A tryptophan on a short helix offers its broad indole ring at one side of the binding site on this target, a SET domain-containing protein from Bacteroidota. Nearby runs a strand bearing neighbouring tyrosines, and beyond it lies a helix with both hydrophobic and acidic side chains.

Target sequence: MALLDKQLRVKTSTIPGAGKGLFTQKPIAKGTRIVEYKGKASTWKDVNHDEGNNGYIYYVSRNFVLDAQHDKTALARYANDARGIGRVKGITNNCTYVTEGNRVFIEAARDIPAGGEILVSYGPEYWQVIKHNMKVDADAEKERLKKAKRAKAGKTTPTKTKAKKKTTSRTTRRSTSLANA

The binder is a three-helix miniprotein of 73 residues, starting from this sequence: MKVNEALSRALMYIRATLLGVPKENRKEARKEMSEIVSKFIDEVKSDEATEEEFEKLKKDIRKAGYKYRYLRN

In silico complex, binder last:
């Protein structure tokens, strides 16, 4: 368990809406193995899905998953993806997940300065969906503003407003259980 | 691709899909998506999944996401 764990800290992420994040107190050189994704060993069928609320399941194989739901000492569960919905200018991913047998680690893909947040890519599928969700939200907001402008004007111009509008803007729940399997 | 890789990628697809689902619907959405993954695990008998099997898995997850994105509770 003792890779760089002693120099890692959990505090509010630099990514808006991401909740807690994982930070390093000391610089980390590119290529360094930083931390292991620790969790209770289980299988997909036996793991406590908590009726869908367990967002800390890491899928390693058919017969081996890591469940970090109740282990707040499992530091890797706090690593965020910089490319999420709360993206911040100038903040980019600096780590990758590495699987070795049934063990999963976070490794530095580049130098990380002291005080830096550990940020790991969740992969292309994650990005595809995030970009789609952002487009859906932007289109819905554009339609909402058009309707508000018409209602304020009180008189005028018809537009095509037939889209079913269920807008979601809630992206604050962050979990490493998805593609980190 | 290896089934383990497909599942790892699909779980990140699920995570991102759930971010588009209203918080009050996420519990049930995640439950249905977990069942979709379990079905995939049972149906793919070899340790390799075809591109078509992986795309179907993502399609089923996306359908569940759309269902719960617009579900009123």
């Amino acid at each position: 368990m003792a890779l760089l764990d002693k120099q890692l800290r959990v505090k509010t992420s630099t990514i808006p809406g991401a909740g807690k994040g994982l930070f390093t107190q000391k610089p980390i050189a590119k290529g360094t193995r930083i931390v292991e994704y620790k969790g209770k060993a289980s299988t997909w069928k036996d793991v406590n899905h908590d009726e869908g609320n367990n967002g800390y399941i890491y899928y390693v194989s058919r017969n081996f998953v890591l469940d970090a739901q109740h282990d707040k000492t499992a530091l890797a569960r706090y690593a965020n993806d910089a490319r999420g919905i709360g993206r911040v200018k100038g903040i980019t991913n600096n780590c990758t997940y590495v699987t070795e047998g049934n063990r999963v680690f976070i490794e530095a893909a580049r130098d990380i300065p002291a005080g830096g947040e550990i940020l790991v890519s969740y992969g292309p599928e994650y990005w595809q969906v995030i970009k789609h969700n952002m487009k859906v939200d932007a289109d819905a907001e554009k339609e909402r503003l058009k309707k508000a402008k018409r209602a304020k004007a009180g008189k005028t111009t018809p537009t095509k407003t037939k889209a079913k509008k269920k807008t979601t803007s809630r992206t604050t729940r962050r979990s490493t259980s998805l593609a980190n399997a | 691709m290896k089934v383990n890789e497909a599942l790892s990628r699909a779980l990140m697809y699920i995570r991102a899909t759930l971010l588009g689902v209203p918080k009050e619907n996420r519990k049930e959405a995640r439950k249905e998506m977990s069942e979709i993954v379990s079905k995939f695990i049972d149906e793919v008998k070899s340790d390799e999944a075809t591109e078509e099997e992986f795309e179907k898995l993502k399609k089923d997850i996306r359908k569940a996401g759309y269902k719960y994105r617009y579900l009123r509770n």

Every structure and outcome here is a computed prediction, and none rests on a binding measurement.

At the start, the binder's Leu11, Val37 and Ile41 meet that tryptophan, Trp44. Binder helix 1 also runs past the target's Tyr59, Tyr122 and Tyr126, while helix 3 reaches Glu125, His132 and Asp137. Each candidate is made from the working design, the best variant so far, and compared with it.

## Candidate 1: S8N

Ser8, in binder helix 1, has no lasting contact with the target. With S8N the design ranks better, and the mutation is kept. Asn8 lies against the target's Tyr58 and Tyr59 and hydrogen-bonds to the Tyr59 backbone, which suggests that the longer amide reaches a strand that serine cannot. The binder also repositions: Leu7 meets target Trp44, Asp42 forms a salt bridge with target Arg62, and Asn4 leaves target Ser61.

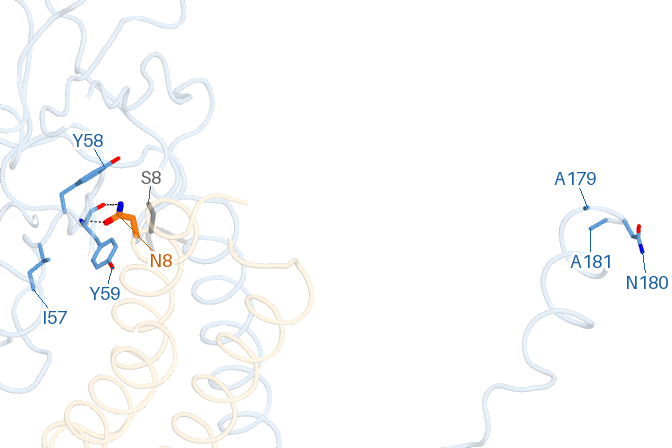
S8N beside Ile57, Tyr58 and Tyr59, with the old side chain in gray, the new one in orange and target residues in blue. Only one of the repeated predictions is pictured each time, with dashes for its possible hydrogen bonds; the text counts only contacts that most of the models share.

## Candidate 2: L19F

L19F enlarges a helix 1 leucine that only grazes the target's Ile85, Ile130 and Asn133. The candidate ranks about the same and is set aside. The ring contacts target Ile130, Leu178 and Ala181, but binder Leu7 loses Trp44, so gains and losses may cancel.

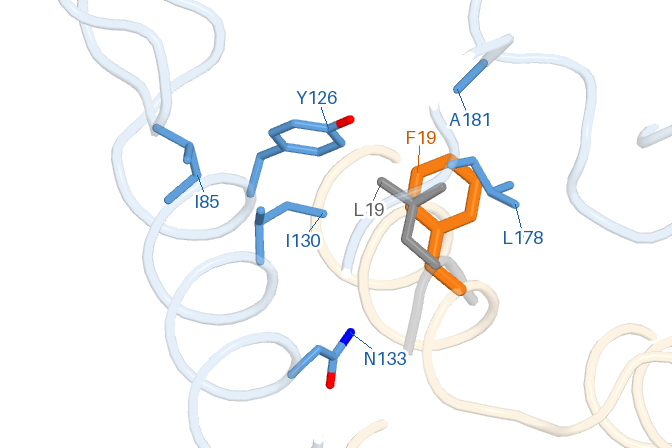
L19F near target Ile85, Ile130, Asn133, Leu178 and Ala181.

## Candidate 3: L7V

Leu7 of helix 1 touches the target's Trp44 and Tyr59, and L7V shortens it. The result is a better predicted binder and becomes the working design. Val7 retains only Tyr59. A compact side chain may fit more easily here, though the contacts do not explain the gain.

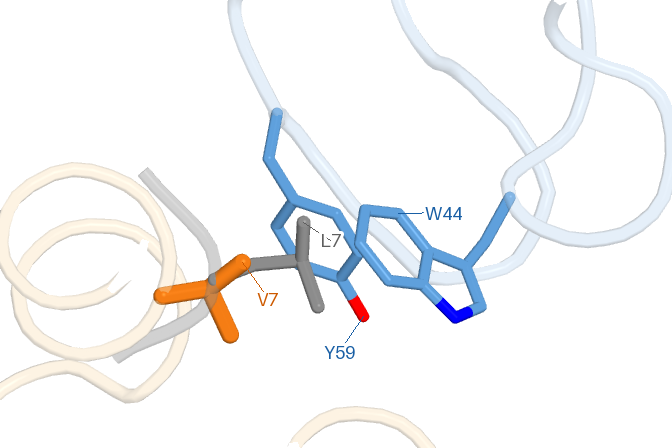
L7V with target Trp44 and Tyr59.

## Candidate 4: K23D

K23D reverses the charge of a helix 2 lysine that brushes target Thr176. Predicted binding is essentially unchanged, and lysine stays. Asp23 finds no regular partner, so the position is probably peripheral.

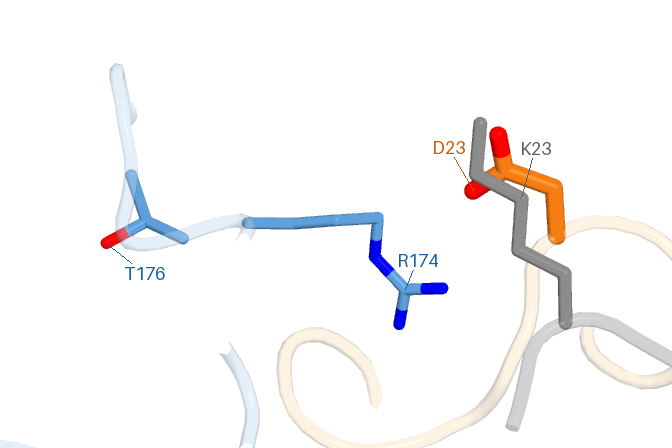
K23D near target Arg174 and Thr176.

## Candidate 5: E52K

E52K makes the opposite reversal at Glu52, a helix 3 residue outside the interface. It comes out level in the prediction and is not retained. Lys52 also stays clear of the target, presumably leaving its charge little to act on.

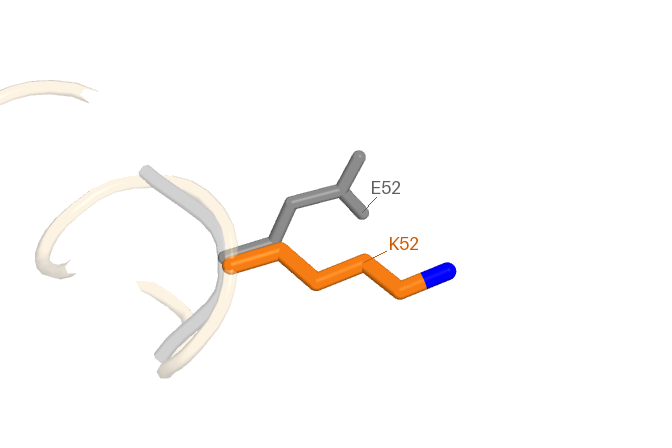
E52K, with no target residue close enough to be drawn.

## Candidate 6: I41W

Ile41, in helix 2, rests against the target's Trp44, Tyr59 and Arg62. I41W is expected to reduce affinity greatly, so isoleucine remains. The new indole touches target Trp44, Ser61 and Arg62 but misses Tyr59. The binder moves, parting its Leu11 from target Ile57 and its Lys58 from target Glu125. Tryptophan appears too bulky to fit without disturbing other contacts.

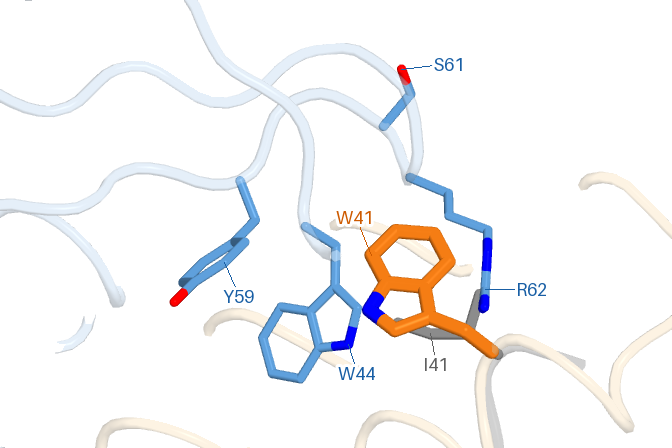
I41W among target Trp44, Tyr59, Ser61 and Arg62.

## Candidate 7: N8Y + I41V

N8Y + I41V replaces the asparagine bonded to the target's Tyr59 backbone and trims the isoleucine beside Trp44, Tyr59 and Arg62. The pair ranks worse and is dropped. Tyr8 gives up Tyr59, touching target Tyr58, Tyr97 and Tyr122 and bonding to the Ser121 backbone. Val41 keeps the isoleucine's neighbours and makes a backbone hydrogen bond to Arg62. As the binder resettles, its Val3 reaches Tyr59 while its Leu11 loses target Trp44 and Ile57. This candidate alone cannot assign the cost to either mutation.

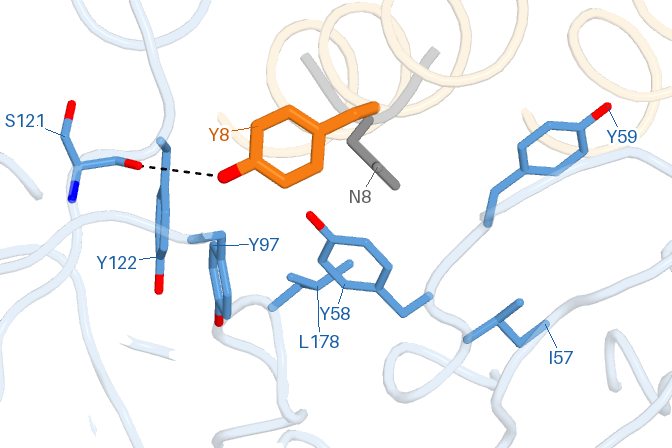
N8Y in the double mutant, with target Tyr58, Tyr59, Tyr97, Ser121 and Tyr122.

## Candidate 8: N8Y

N8Y now comes alone, again replacing the amide that engages target Tyr58 and Tyr59. It comes out behind in the prediction, and Asn8 stays. The ring contacts target Tyr58, Tyr97 and Tyr122, and binder Arg69 gains a hydrogen bond to target Asn133. These additions apparently fail to repay the lost bond to Tyr59. N8Y could therefore account for the previous result, leaving the effect of I41V uncertain.

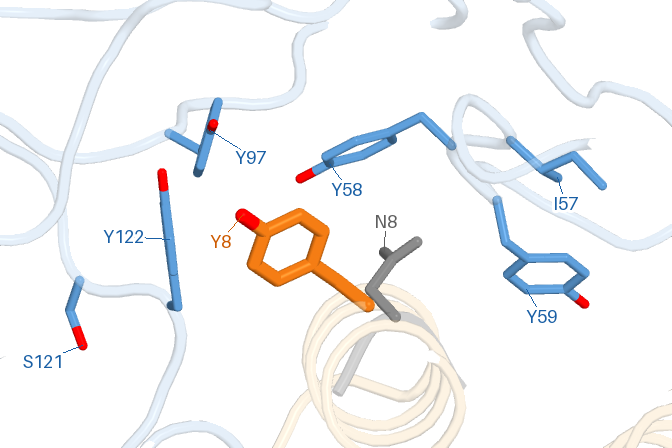
N8Y alone, with target Tyr58, Tyr59, Tyr97 and Tyr122.

## Candidate 9: V37R + Y66W

Val37 of helix 2 leans on target Trp44, and Tyr66 of helix 3 hydrogen-bonds to target His132. V37R + Y66W gives a poorer predicted binder, which is not kept. Arg37 still touches Trp44, while Trp66 meets target His132 and Val136 without the hydrogen bond. Binder Arg15 gains a bond to the target's Gly55 backbone, but binder Leu11 loses Trp44 and Ile57. A disturbed hydrophobic cluster, the missing hydroxyl, or both could be responsible.

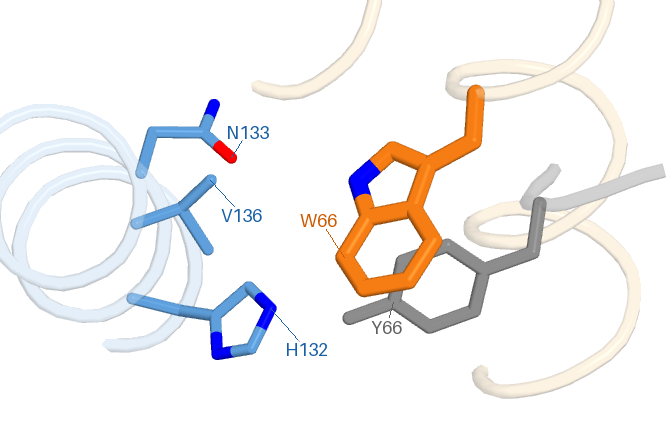
Y66W beside target His132, Asn133 and Val136.

## Candidate 10: V7Y + Y66N

V7Y + Y66N enlarges the valine touching target Tyr59 and shortens the tyrosine bonded to target His132. This candidate ranks far worse and is discarded. The prediction cannot place the binder reliably, so its contacts are unknown. Crowding at position 7 would fit the preference for valine over leucine, but Y66N may contribute too.

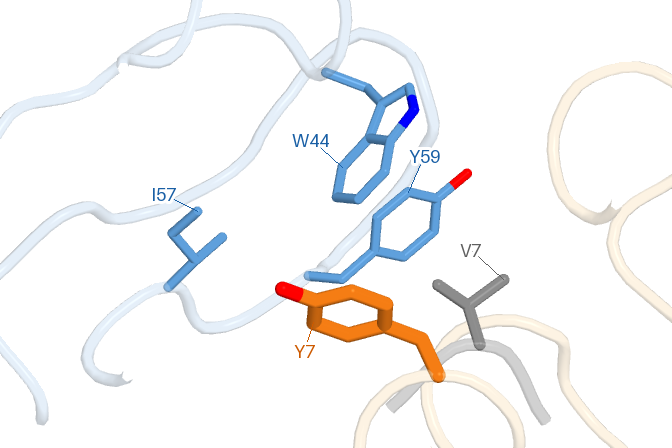
V7Y with target Trp44, Ile57 and Tyr59.

## Candidate 11: M12I

Met12, in helix 1, lies against the target's Tyr122 and Tyr126. M12I is predicted to diminish binding, and methionine is retained. Ile12 touches the same rings, so the partners alone give no explanation. A flexible, unbranched chain may follow their surfaces more closely than a β-branched one.

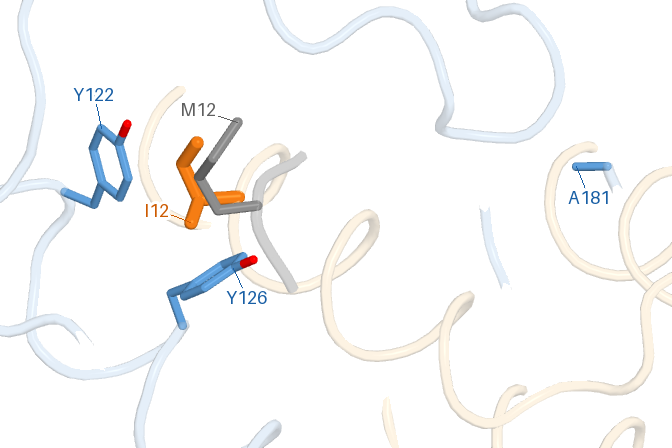
M12I beside target Tyr122 and Tyr126.

## Candidate 12: T17E

T17E puts a charge on helix 1, where Thr17 makes only glancing contact with target Val129. Expected affinity hardly moves, and the working design stands. Glu17 sits against Val129, and the binder's own Arg62 now touches and hydrogen-bonds to target His132. The cost of bringing a carboxylate near a nonpolar side chain may offset these contacts.

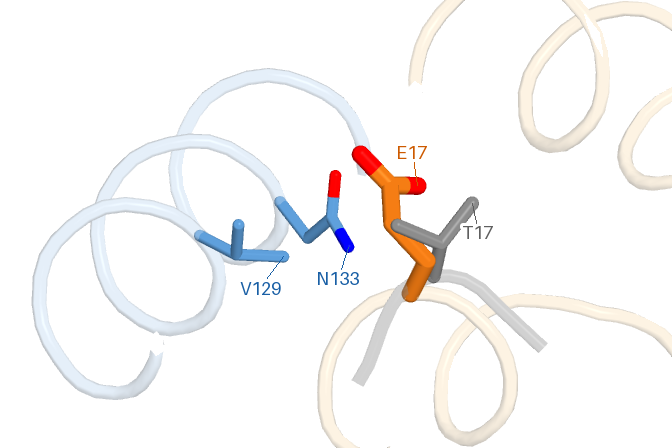
T17E near target Val129 and Asn133.

## Candidate 13: L19K + I41F

In the working design, Leu19 touches target Leu178, and Ile41 sits against target Trp44, Tyr59 and Arg62. L19K + I41F comes out far behind in the prediction and is dropped. Lys19 contacts target Ile130, and Phe41 keeps the isoleucine's partners, but binder Asn4 and Leu11 lose target Val60 and Ile57, respectively. The resemblance to I41W points to aromatic bulk at position 41, although the lysine's share is not isolated.

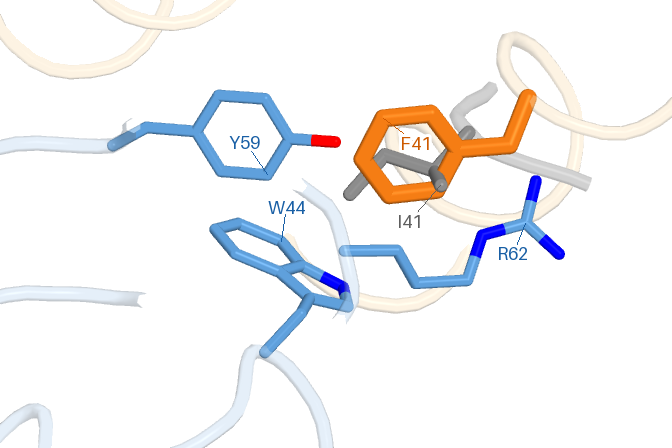
I41F among target Trp44, Tyr59 and Arg62.

## Candidate 14: L11M

L11M alters the helix 1 leucine that bridges the target's Trp44 and Ile57. The two versions rank about equally, so leucine stays. Met11 has the same partners, suggesting that either medium-sized hydrophobic side chain can fill this space.

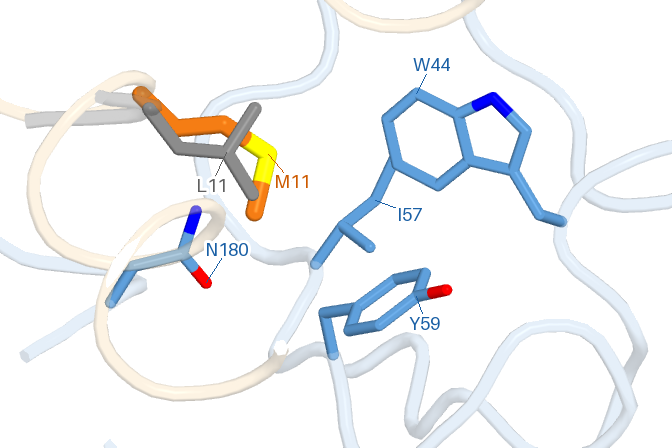
L11M with target Trp44, Ile57 and Tyr59.

## Candidate 15: N8L

N8L substitutes a similarly sized nonpolar group for the amide that touches target Tyr58 and bonds to the Tyr59 backbone. The candidate is a much poorer predicted binder, and Asn8 remains. Leu8 touches only Tyr58. Like tyrosine it loses the bond to Tyr59, but without tyrosine's added contacts, which may explain the larger penalty.

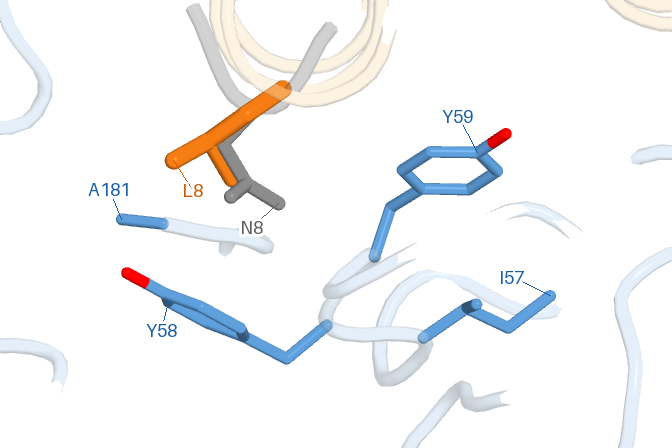
N8L beside target Ile57, Tyr58 and Tyr59.

## Candidate 16: R15E

Arg15, in helix 1, contacts the target's Gly55 and Ala181 and hydrogen-bonds to its Ala179 backbone. Reversing the charge with R15E is predicted to boost binding greatly, and the mutation is carried forward. Glu15 touches and hydrogen-bonds to target Asn54. Binder Leu11 also reaches Asn54 and binder Arg30 meets target Asp50, while Ala16 and Ile41 ease away from target Ile130 and Arg62. The new bond may help, and an acid may also suit a target whose tail is rich in lysine and arginine.

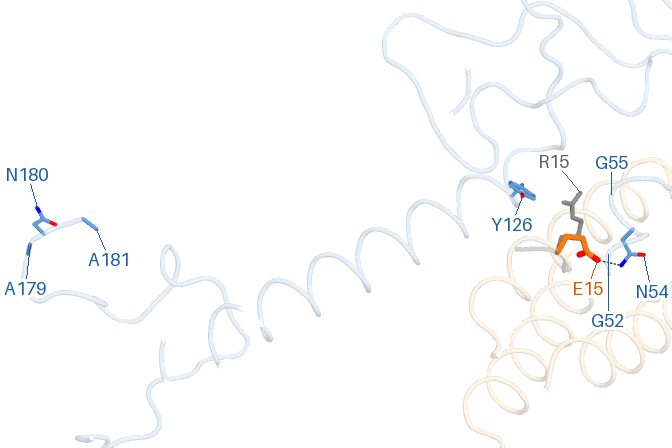
R15E with target Asn54, Gly55, Ala179 and Ala181.

## Candidate 17: Y13M + S34Y

Tyr13 of helix 1 lies against target Glu125 and Val129, and Ser34 of helix 2 touches target His49. Y13M + S34Y is expected to enhance affinity, and both mutations are kept. Met13 preserves the old contacts, whereas Tyr34 reaches target Asn48 and Ile57 and hydrogen-bonds to the Asn54 backbone. Binder Ala16 regains target Ile130, and both its backbone and binder Arg69 bond to target Asn133. Tyr34 plausibly fills space that serine leaves open, but neither mutation is tested alone. Binder Leu11 and Glu15 lose Asn54, so the glutamate's hydrogen bond seems dispensable in this setting.

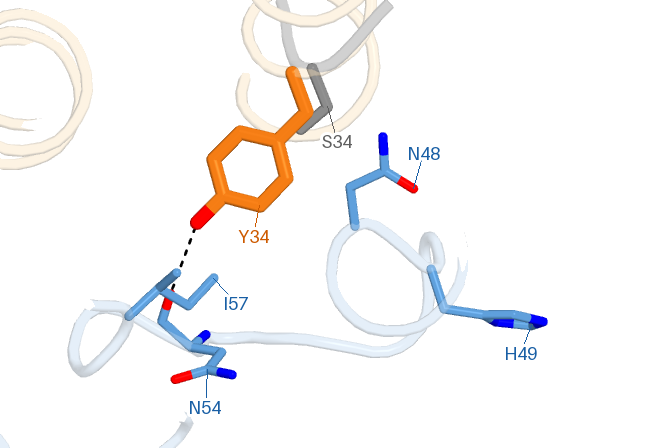
S34Y among target Asn48, His49, Asn54 and Ile57.

## What the target favors

Candidate 17 is the best design overall. It carries L7V + S8N + Y13M + R15E + S34Y, ranks far better than the start and has a confidently predicted interface.

Final sequence: MKVNEAVNRALMMIEATLLGVPKENRKEARKEMYEIVSKFIDEVKSDEATEEEFEKLKKDIRKAGYKYRYLRN

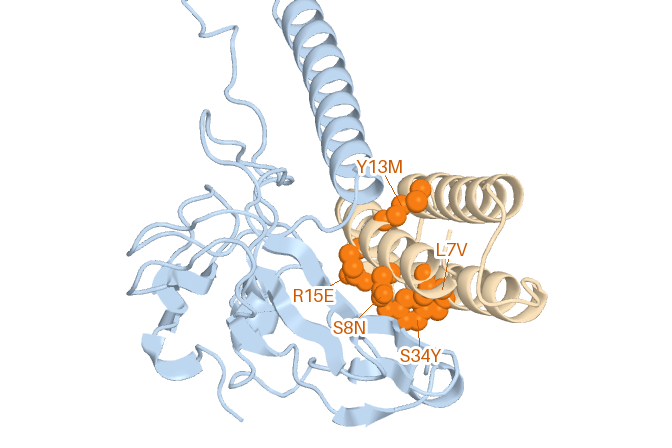
The whole final complex, with the target in pale blue, the binder in pale orange and side chains that differ from the start as orange spheres.

The predictions favor moderately sized aliphatic side chains around target Trp44, supplied by the binder's Val37, Ile41 and leucine or methionine at position 11. Along the target's strand they prefer a compact valine at binder position 7 and an asparagine at 8 that bonds to the Tyr59 backbone. Against target Tyr122 and Tyr126, methionine at 12 is preferred to isoleucine. Glutamate is strongly favored over arginine at 15, and Met13 and Tyr34 are favored as a pair.

Modelled salt bridges complete the interface, linking binder Arg9 and Lys58 to target Glu125, binder Asp42 to target Arg62, and binder Arg69 to target Asp137, though no candidate mutates these binder residues. The single mutations at binder positions 17, 19, 23 and 52 make little difference.

The predictions argue against aromatic bulk at binder position 41 and against trading the Asn8 hydrogen bond for hydrophobic contact. They also disfavor V37R + Y66W and V7Y + Y66N as combinations. On this surface, a side chain that fits its space and meets a backbone partner appears to be worth more than one that is merely larger.